A computed minibinder run against the acetylase RimI

The target is RimI, the ribosomal protein S18 acetylase, from Micrococcaceae.

Target sequence: MSITIRPATAADYDDVARITREAYVHGGHIAEGDGYLDMLGDVAHRARHAVVWVAELDGKVAGSVALTFEGQEYSDIARAGELEFRMLAVDPAIQRAGIGRAMVEAIVEYARTVEGIHAVSLTSIENMTNAHRLYESLGFERIRERDWKHEDTGLFVFVKTLES

Starting binder, 70 residues: MERPEPDVVAITIEDDAPERATTLFYLRRDDGTLVPLARMAARLARGELGAYKARADEVRRELAERLRRQ

Every structure and every verdict on binding given here was computed; none was measured in an experiment.

The first design combined two mutations, Thr12 to Ser in the binder's first strand and Arg39 to Asn in its third. The pair was predicted to be strongly deleterious, and the starting design remained the current lead. In that lead, Thr12 paired backbone to backbone with the target's Ile3 and Ile5, while Arg39 formed a salt bridge with the target's Glu109. The modelled complex lost its confident pose, so no new contacts could be read. Asn carries no charge to offer Glu109, which may have contributed, but the two changes were not separated.

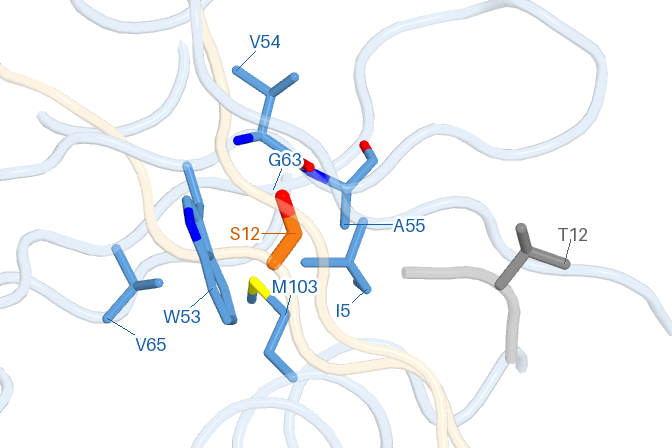
Close-up of Thr12 to Ser laid onto the earlier design's pose, with the old side chain in gray, the new one in orange and target residues including Ile5, Trp53 and Met103 in blue. Each close-up shows one of several predicted models, with close polar atoms joined by dashes; the text counts only contacts that most of the models share.

Next came Val8 to Met, at the start of strand 1, together with Lys53 to Thr on the helix. This was predicted to be strongly deleterious, and the lead did not change. Val8 had paired through its backbone with the target's Met1, and Lys53 had made only slight contact with the target's Thr4. Again the model gave no pose to trust. These contacts are too modest to explain so large a loss, and neither mutation can be singled out.

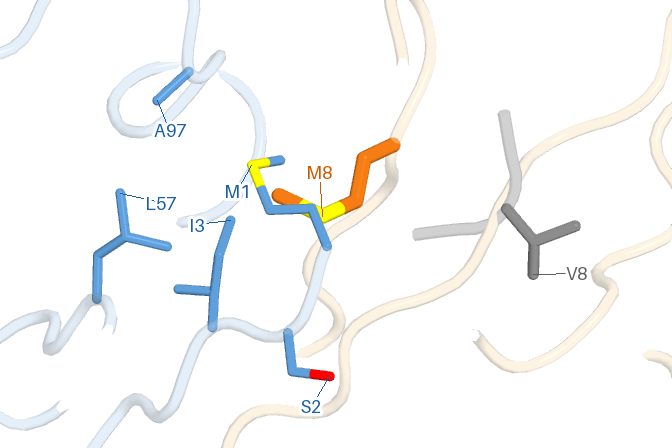
Close-up of Val8 to Met laid onto the earlier design's pose, with the target's Met1, Ser2, Ile3, Leu57 and Ala97.

Another design changed Val9 to Leu in strand 1 and Gly32 to Tyr at the beginning of strand 3. It too was predicted to be strongly deleterious and was set aside. In the lead, Val9 packed against the target's Met1, and the backbone of Gly32 hydrogen-bonded to the target's Arg101. With the pose uncertain, the replacements could not be seen at work. Tyr puts a bulky ring where Gly had no side chain at all, so crowding is possible, though Leu9 may share the blame.

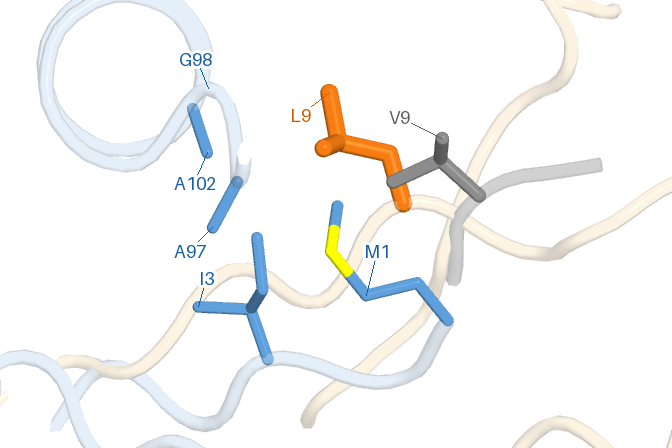
Close-up of Val9 to Leu laid onto the earlier design's pose, with the target's Met1, Ile3, Ala97, Gly98 and Ala102.

Ile11 to Tyr in strand 1 was then paired with Tyr26 to Phe in strand 2. The prediction was strongly deleterious, leaving the lead as it was. Ile11 had packed on the target's Ala102, a small nonpolar residue, and Tyr26 had lightly touched the target's Glu105. No confident pose came back. Tyr is larger and more polar than Ile, which may suit the spot beside Ala102 less well, but the loss of the hydroxyl at position 26 could also have mattered.

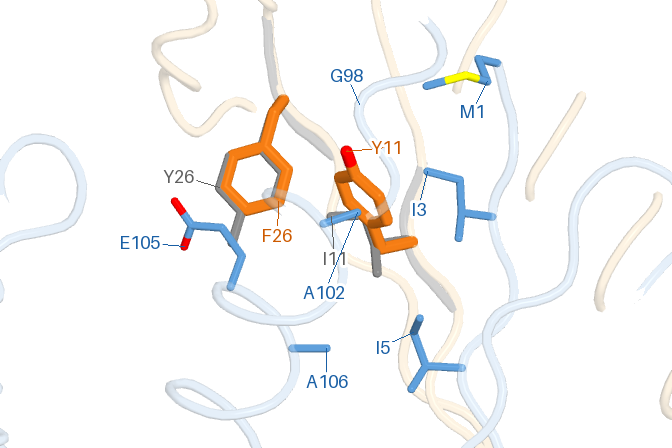
Close-up of Ile11 to Tyr and Tyr26 to Phe laid onto the earlier design's pose, with target residues including Ala102, Glu105 and Ala106.

A single mutation followed, Arg28 to Asn in strand 2. By itself it was predicted to be strongly deleterious, so Arg28 stayed. The side chain of Arg28 had hydrogen-bonded to the backbone of the target's Ala97. Asn can also form hydrogen bonds, but it is much shorter, and it probably could not span the same distance. The pose was too uncertain to check this directly.

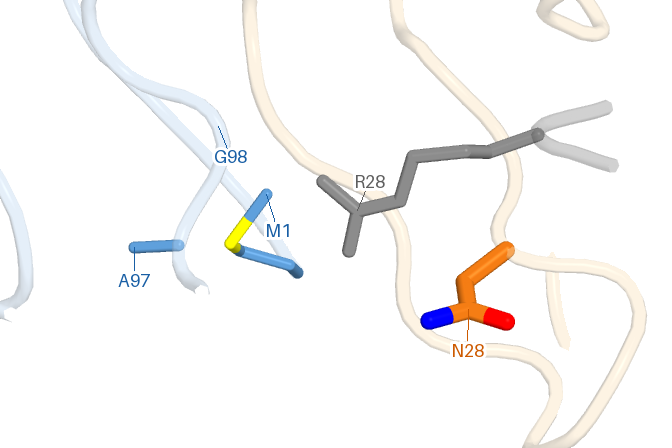
Close-up of Arg28 to Asn laid onto the earlier design's pose, with the target's Met1, Ala97 and Gly98.

The next design replaced two acids near the end of strand 1 and in the loop after it: Glu14 to Leu and Asp16 to Pro. Together they were predicted to be beneficial, and both were carried into a new current lead. Leu14 kept what Glu14 had, packing on the target's Thr4 and Arg6 and pairing through its backbone with Ile5. Pro16 still packed on the target's Pro7, and the neighboring Ile13 gained a contact with the target's Trp53. Nonpolar side chains probably suit this packing better than charged ones, though the gain cannot be divided between the two.

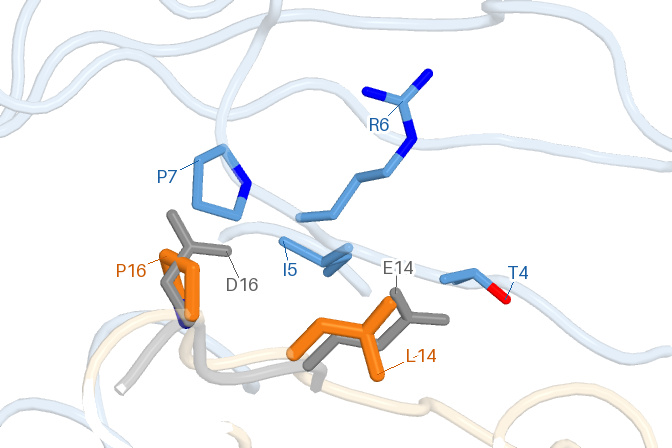
Close-up of Glu14 to Leu and Asp16 to Pro, with the target's Thr4, Ile5, Arg6 and Pro7.

Tyr26 to His, in strand 2, was tried alone on that lead. It was predicted to be deleterious, by a clear but not extreme margin, and Tyr26 was kept. The Tyr had lightly touched the target's Glu105 and Glu109, whereas His reached only Glu105. Elsewhere, Val8 lost its backbone hydrogen bond with the target's Met1. The smaller His ring may simply cover less of this acidic patch.

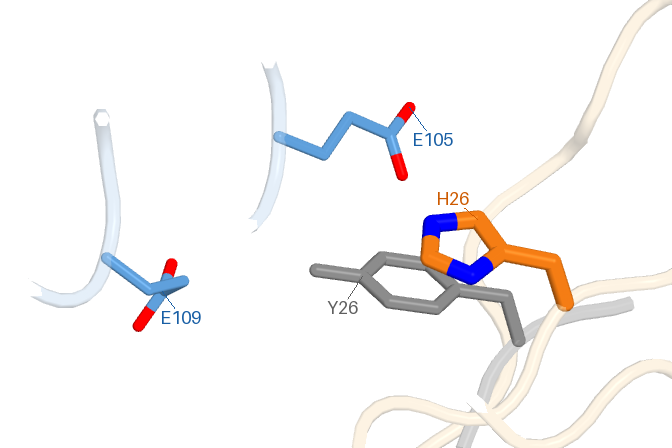
Close-up of Tyr26 to His, with the target's Glu105 and Glu109.

Position 28 came up again, with Arg28 to His in strand 2 joined by Asp57 to Leu on the helix. The pair was predicted to be deleterious, again plainly rather than drastically, and was not adopted. His28 packed on the target's Ala97 but no longer hydrogen-bonded to its backbone. Leu57 made the same slight contact with the target's Ser2 that Asp57 had made, and the binder's Asp7 gained a salt bridge with the target's Arg96. The shorter reach of His, like that of Asn before it, is a plausible reason, although Leu57 cannot be excluded.

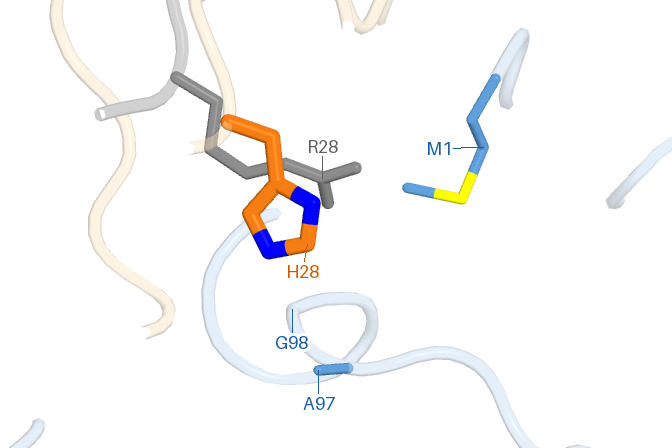
Close-up of Arg28 to His, with the target's Met1, Ala97 and Gly98.

Two positions in strand 3 were then mutated at once, Gly32 to Val and Arg39 to Phe. A strongly deleterious effect was predicted, and the lead held. Gly32 had offered its backbone to the target's Arg101, and Arg39 had held its salt bridge with Glu109. The new pose was not confident. Phe cannot replace a positive charge opposite Glu109, a likely part of the problem, but Val32 was changed at the same time.

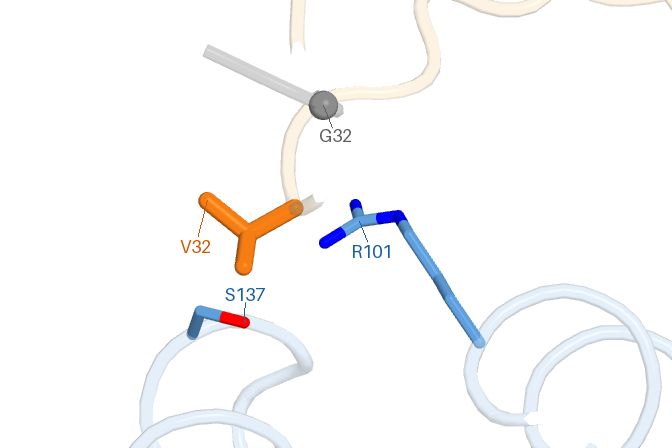
Close-up of Gly32 to Val, with the target's Arg101 and Ser137.

Gly32 to Asp tested the same strand 3 position without a partner. This mutation was predicted to be neutral, so the lead kept its Gly. The backbone hydrogen bond to the target's Arg101 was present before and after. Since that contact belongs to the backbone, it seems able to survive at least this change of side chain. The acid's negative charge brought no new contact with Arg101.

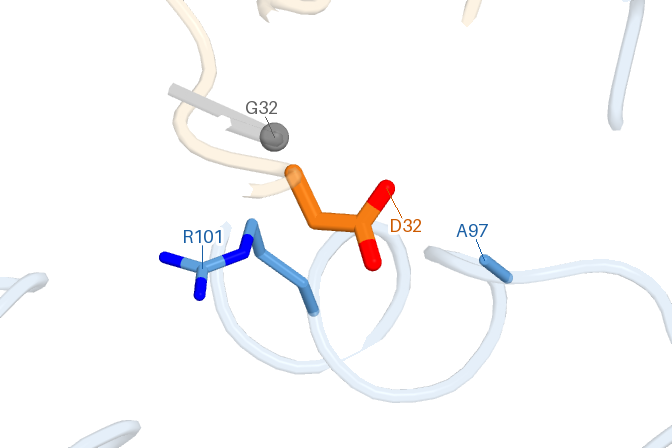
Close-up of Gly32 to Asp, with the target's Ala97 and Arg101.

Ala10 to Gly in strand 1 was combined with Arg39 to Val in strand 3. The design was predicted to be strongly deleterious and went no further. Ala10 had paired through its backbone with the target's Met1 and Ile3 while its methyl group packed on Ser2, and Arg39 had again supplied the salt bridge to Glu109. No reliable pose was returned. Val, like Asn and Phe earlier, cannot form that salt bridge, yet Gly10 also removed a packing contact, so the cause stays open.

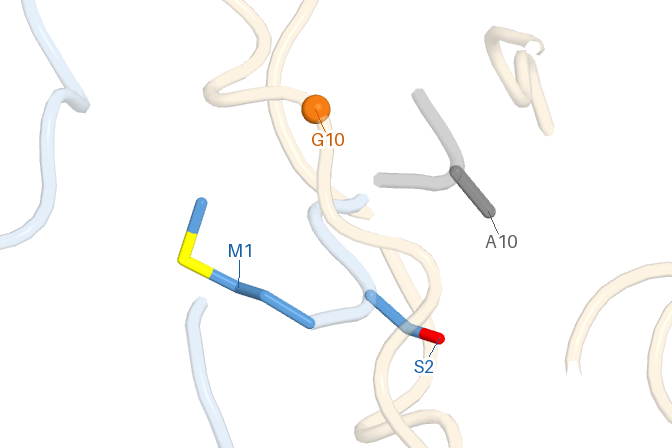
Close-up of Ala10 to Gly laid onto the earlier design's pose, with the target's Met1 and Ser2.

Pro18 to Gly, in the loop between strands 1 and 2, was made alone. It was predicted to be beneficial, and Gly18 entered the current lead. Neither residue had a steady contact with the target, so the benefit must be indirect. Nearby, Ile13 gained packing on the target's Glu109, Leu14 exchanged Thr4 for Pro7, and Pro16 exchanged Pro7 for Tyr110. Gly is more flexible than Pro, which may have let the loop settle differently.

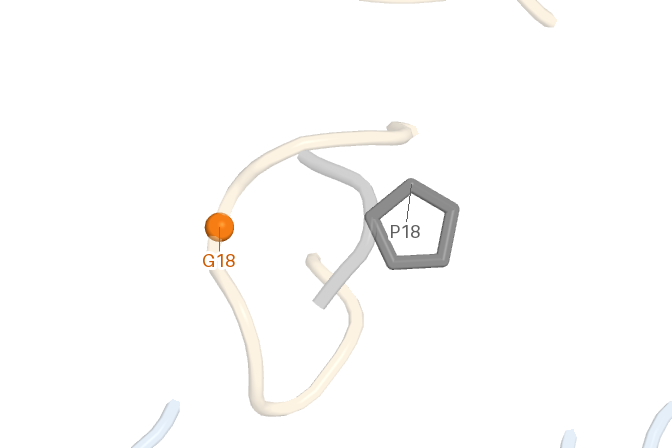
Close-up of Pro18 to Gly, with the old binder laid onto the new pose and no target residue close enough to be drawn.

Pro16 to Asp in that loop was then joined by Lys53 to Glu on the helix. The prediction was strongly deleterious, and the lead was unchanged. Pro16 had packed on the target's Tyr110, while Asp16 only grazed Pro7. Lys53 had formed a salt bridge with the target's Glu56, and Glu53 hydrogen-bonded to Thr4 instead. Ile13 lost Glu109, and Leu14 returned from Pro7 to Thr4. Setting an acid near Glu56 in place of a base is a likely fault, but the loss of Pro16 may weigh as much.

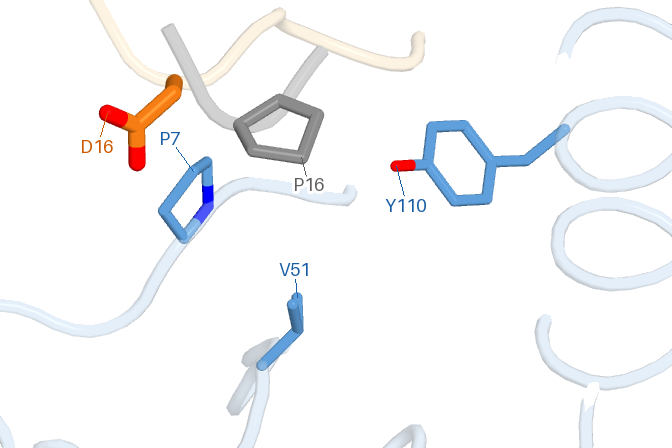
Close-up of Pro16 to Asp, with the target's Pro7, Val51 and Tyr110.

The following design carried Arg29 to Asp in strand 2 and Leu34 to Trp in strand 3. This combination was predicted to be beneficial, and both mutations became part of the current lead. Leu34 had packed on the target's Arg101 alone, whereas Trp34 covered Gly98, Arg101 and Ala102. Position 29 had no steady target contact with either residue, and Arg60 gained a hydrogen bond to the target's Ser2. The broad ring of Trp offers more packing surface, the likelier source of the gain, though a contribution from Asp29 was not ruled out.

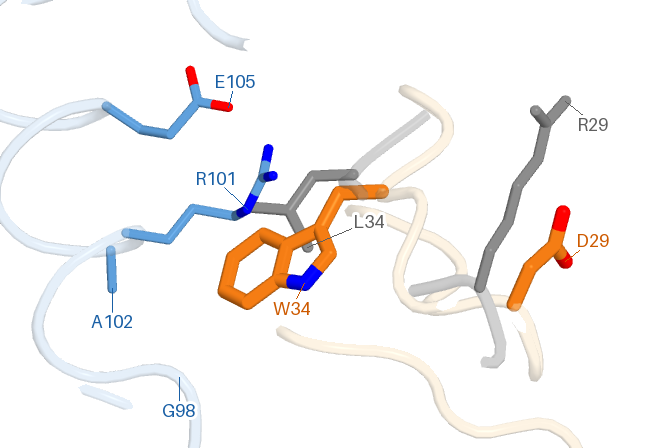
Close-up of Leu34 to Trp and Arg29 to Asp, with the target's Gly98, Arg101, Ala102 and Glu105.

Trp34 to Tyr in strand 3 was tried along with Arg60 to Ile on the helix. Together they were predicted to be strongly deleterious, and Trp34 and Arg60 were retained. The modelled binder took up a different pose, in which neither Tyr34 nor Ile60 had a steady contact with the target. The packing of Trp34 and the hydrogen bond from Arg60 to Ser2 were both gone. An Ile side chain cannot hydrogen-bond, but which mutation upset the pose is unknown.

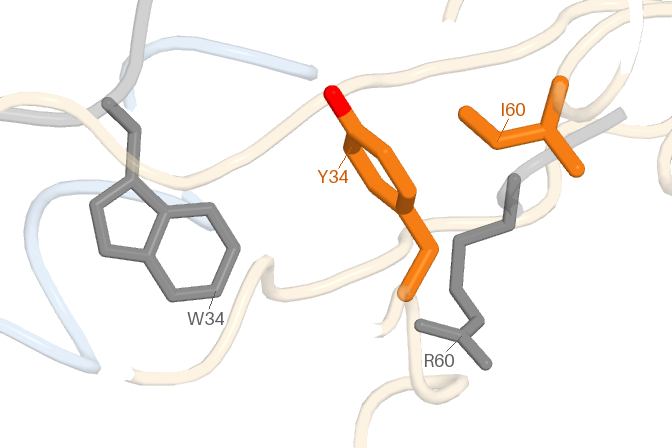
Close-up of Trp34 to Tyr and Arg60 to Ile, with the old binder laid onto the new pose and no target residue close enough to be drawn.

Thr22 to Lys, in strand 2, was a lone mutation. It was predicted to be strongly deleterious, and Thr22 remained. Thr22 had only lightly touched the target's Glu109, and the altered complex had no dependable pose. Lys might have been expected to attract Glu109, so the contacts do not explain this result.

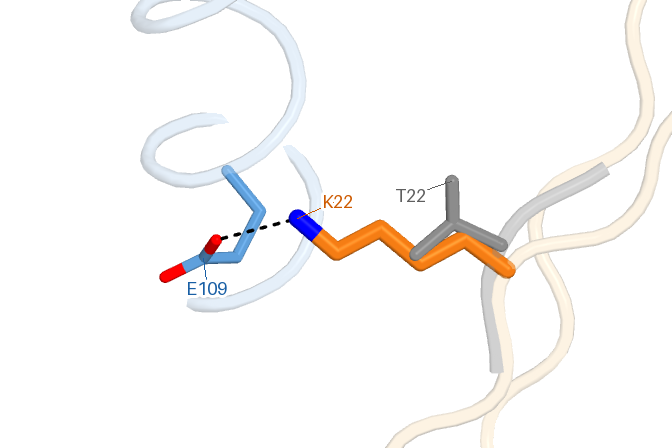
Close-up of Thr22 to Lys, with the target's Glu109.

Trp34 to Phe then tested strand 3 with nothing else altered. It was predicted to be strongly deleterious, so Trp34 stayed in the lead. Trp34 had packed on the target's Gly98, Arg101 and Ala102, and with Phe the pose lost its confidence. Phe is aromatic but smaller, and may leave part of that surface uncovered. Size cannot be the whole account, since Leu34 had given a confident pose in the earlier lead.

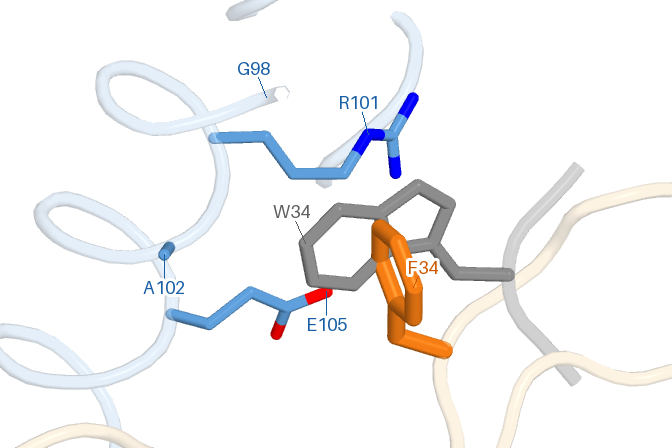
Close-up of Trp34 to Phe laid onto the earlier design's pose, with the target's Gly98, Arg101, Ala102 and Glu105.

Val8 to Leu, at the start of strand 1, was also made alone. The change was predicted to be neutral, and Val8 was kept. Leu8 preserved the backbone hydrogen bond with the target's Met1. On the helix, Lys53 gained a hydrogen bond to Thr4 while Asp57 lost one to Ser2. The main contact here comes from the backbone, which may be why a similar nonpolar side chain made little difference.

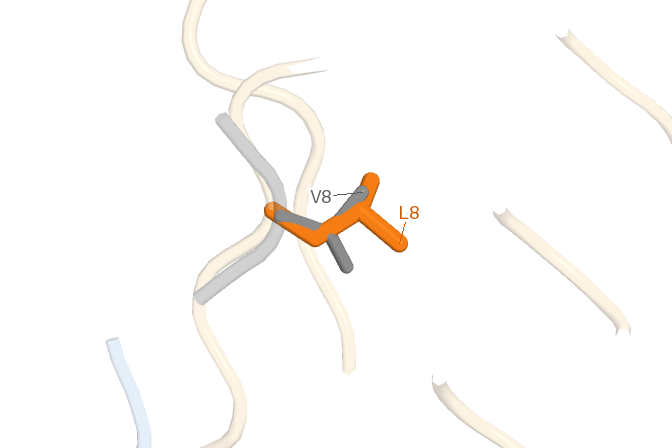
Close-up of Val8 to Leu, with no target residue close enough to be drawn.

The overall best was therefore the lead carrying Leu14, Pro16, Gly18, Asp29 and Trp34, predicted to be far better than the starting design.

Best design: MERPEPDVVAITILDPAGERATTLFYLRDDDGTWVPLARMAARLARGELGAYKARADEVRRELAERLRRQ

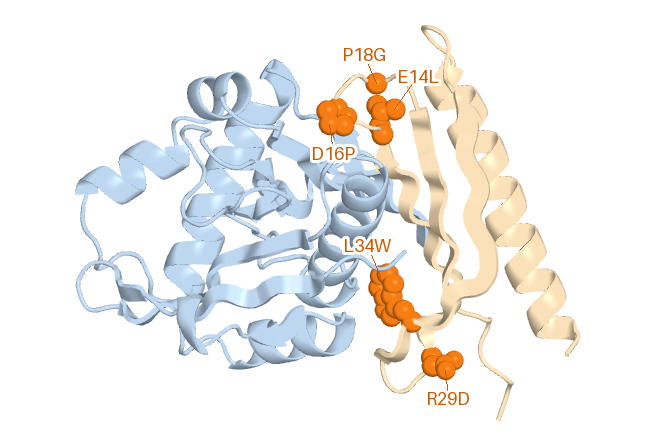
The whole final complex, with the target in pale blue, the binder in pale orange and the side chains that differ from the start shown as orange spheres.

What the predictions favor for this target is a binder whose first strand pairs with the target's edge strand, from Met1 to Ile5, through the backbones of residues 8, 10, 12 and 14. Val and Leu served equally well at position 8. Small or nonpolar side chains at 9, 10, 11 and 13 accompany that pairing, and the replacements tried at 9, 10 and 11 all fared badly, though always beside a second mutation. Toward the target's Pro7 and Tyr110, nonpolar residues at 14 and 16 look preferable to acids, with a flexible Gly at 18.

Over the target's helix, position 34 favors Trp, and Phe was a poor substitute for it. Position 28 wants a side chain long enough to hydrogen-bond to the backbone of Ala97, as Arg does; Asn failed alone, and His failed in company. The target's Glu105 and Glu109 call for Tyr at 26 and, probably, a positive charge at 39, where each uncharged replacement did badly but never alone. Charge is not a universal remedy, however, since Lys at 22 was predicted to be harmful. Position 32 tolerates Gly or Asp, while bulkier Tyr and Val remain suspect. On the binder's helix, Lys53 facing Glu56 and Arg60 facing Ser2 seem worth keeping, and an acid at 53 is best avoided, with the caution that neither position was tested by itself.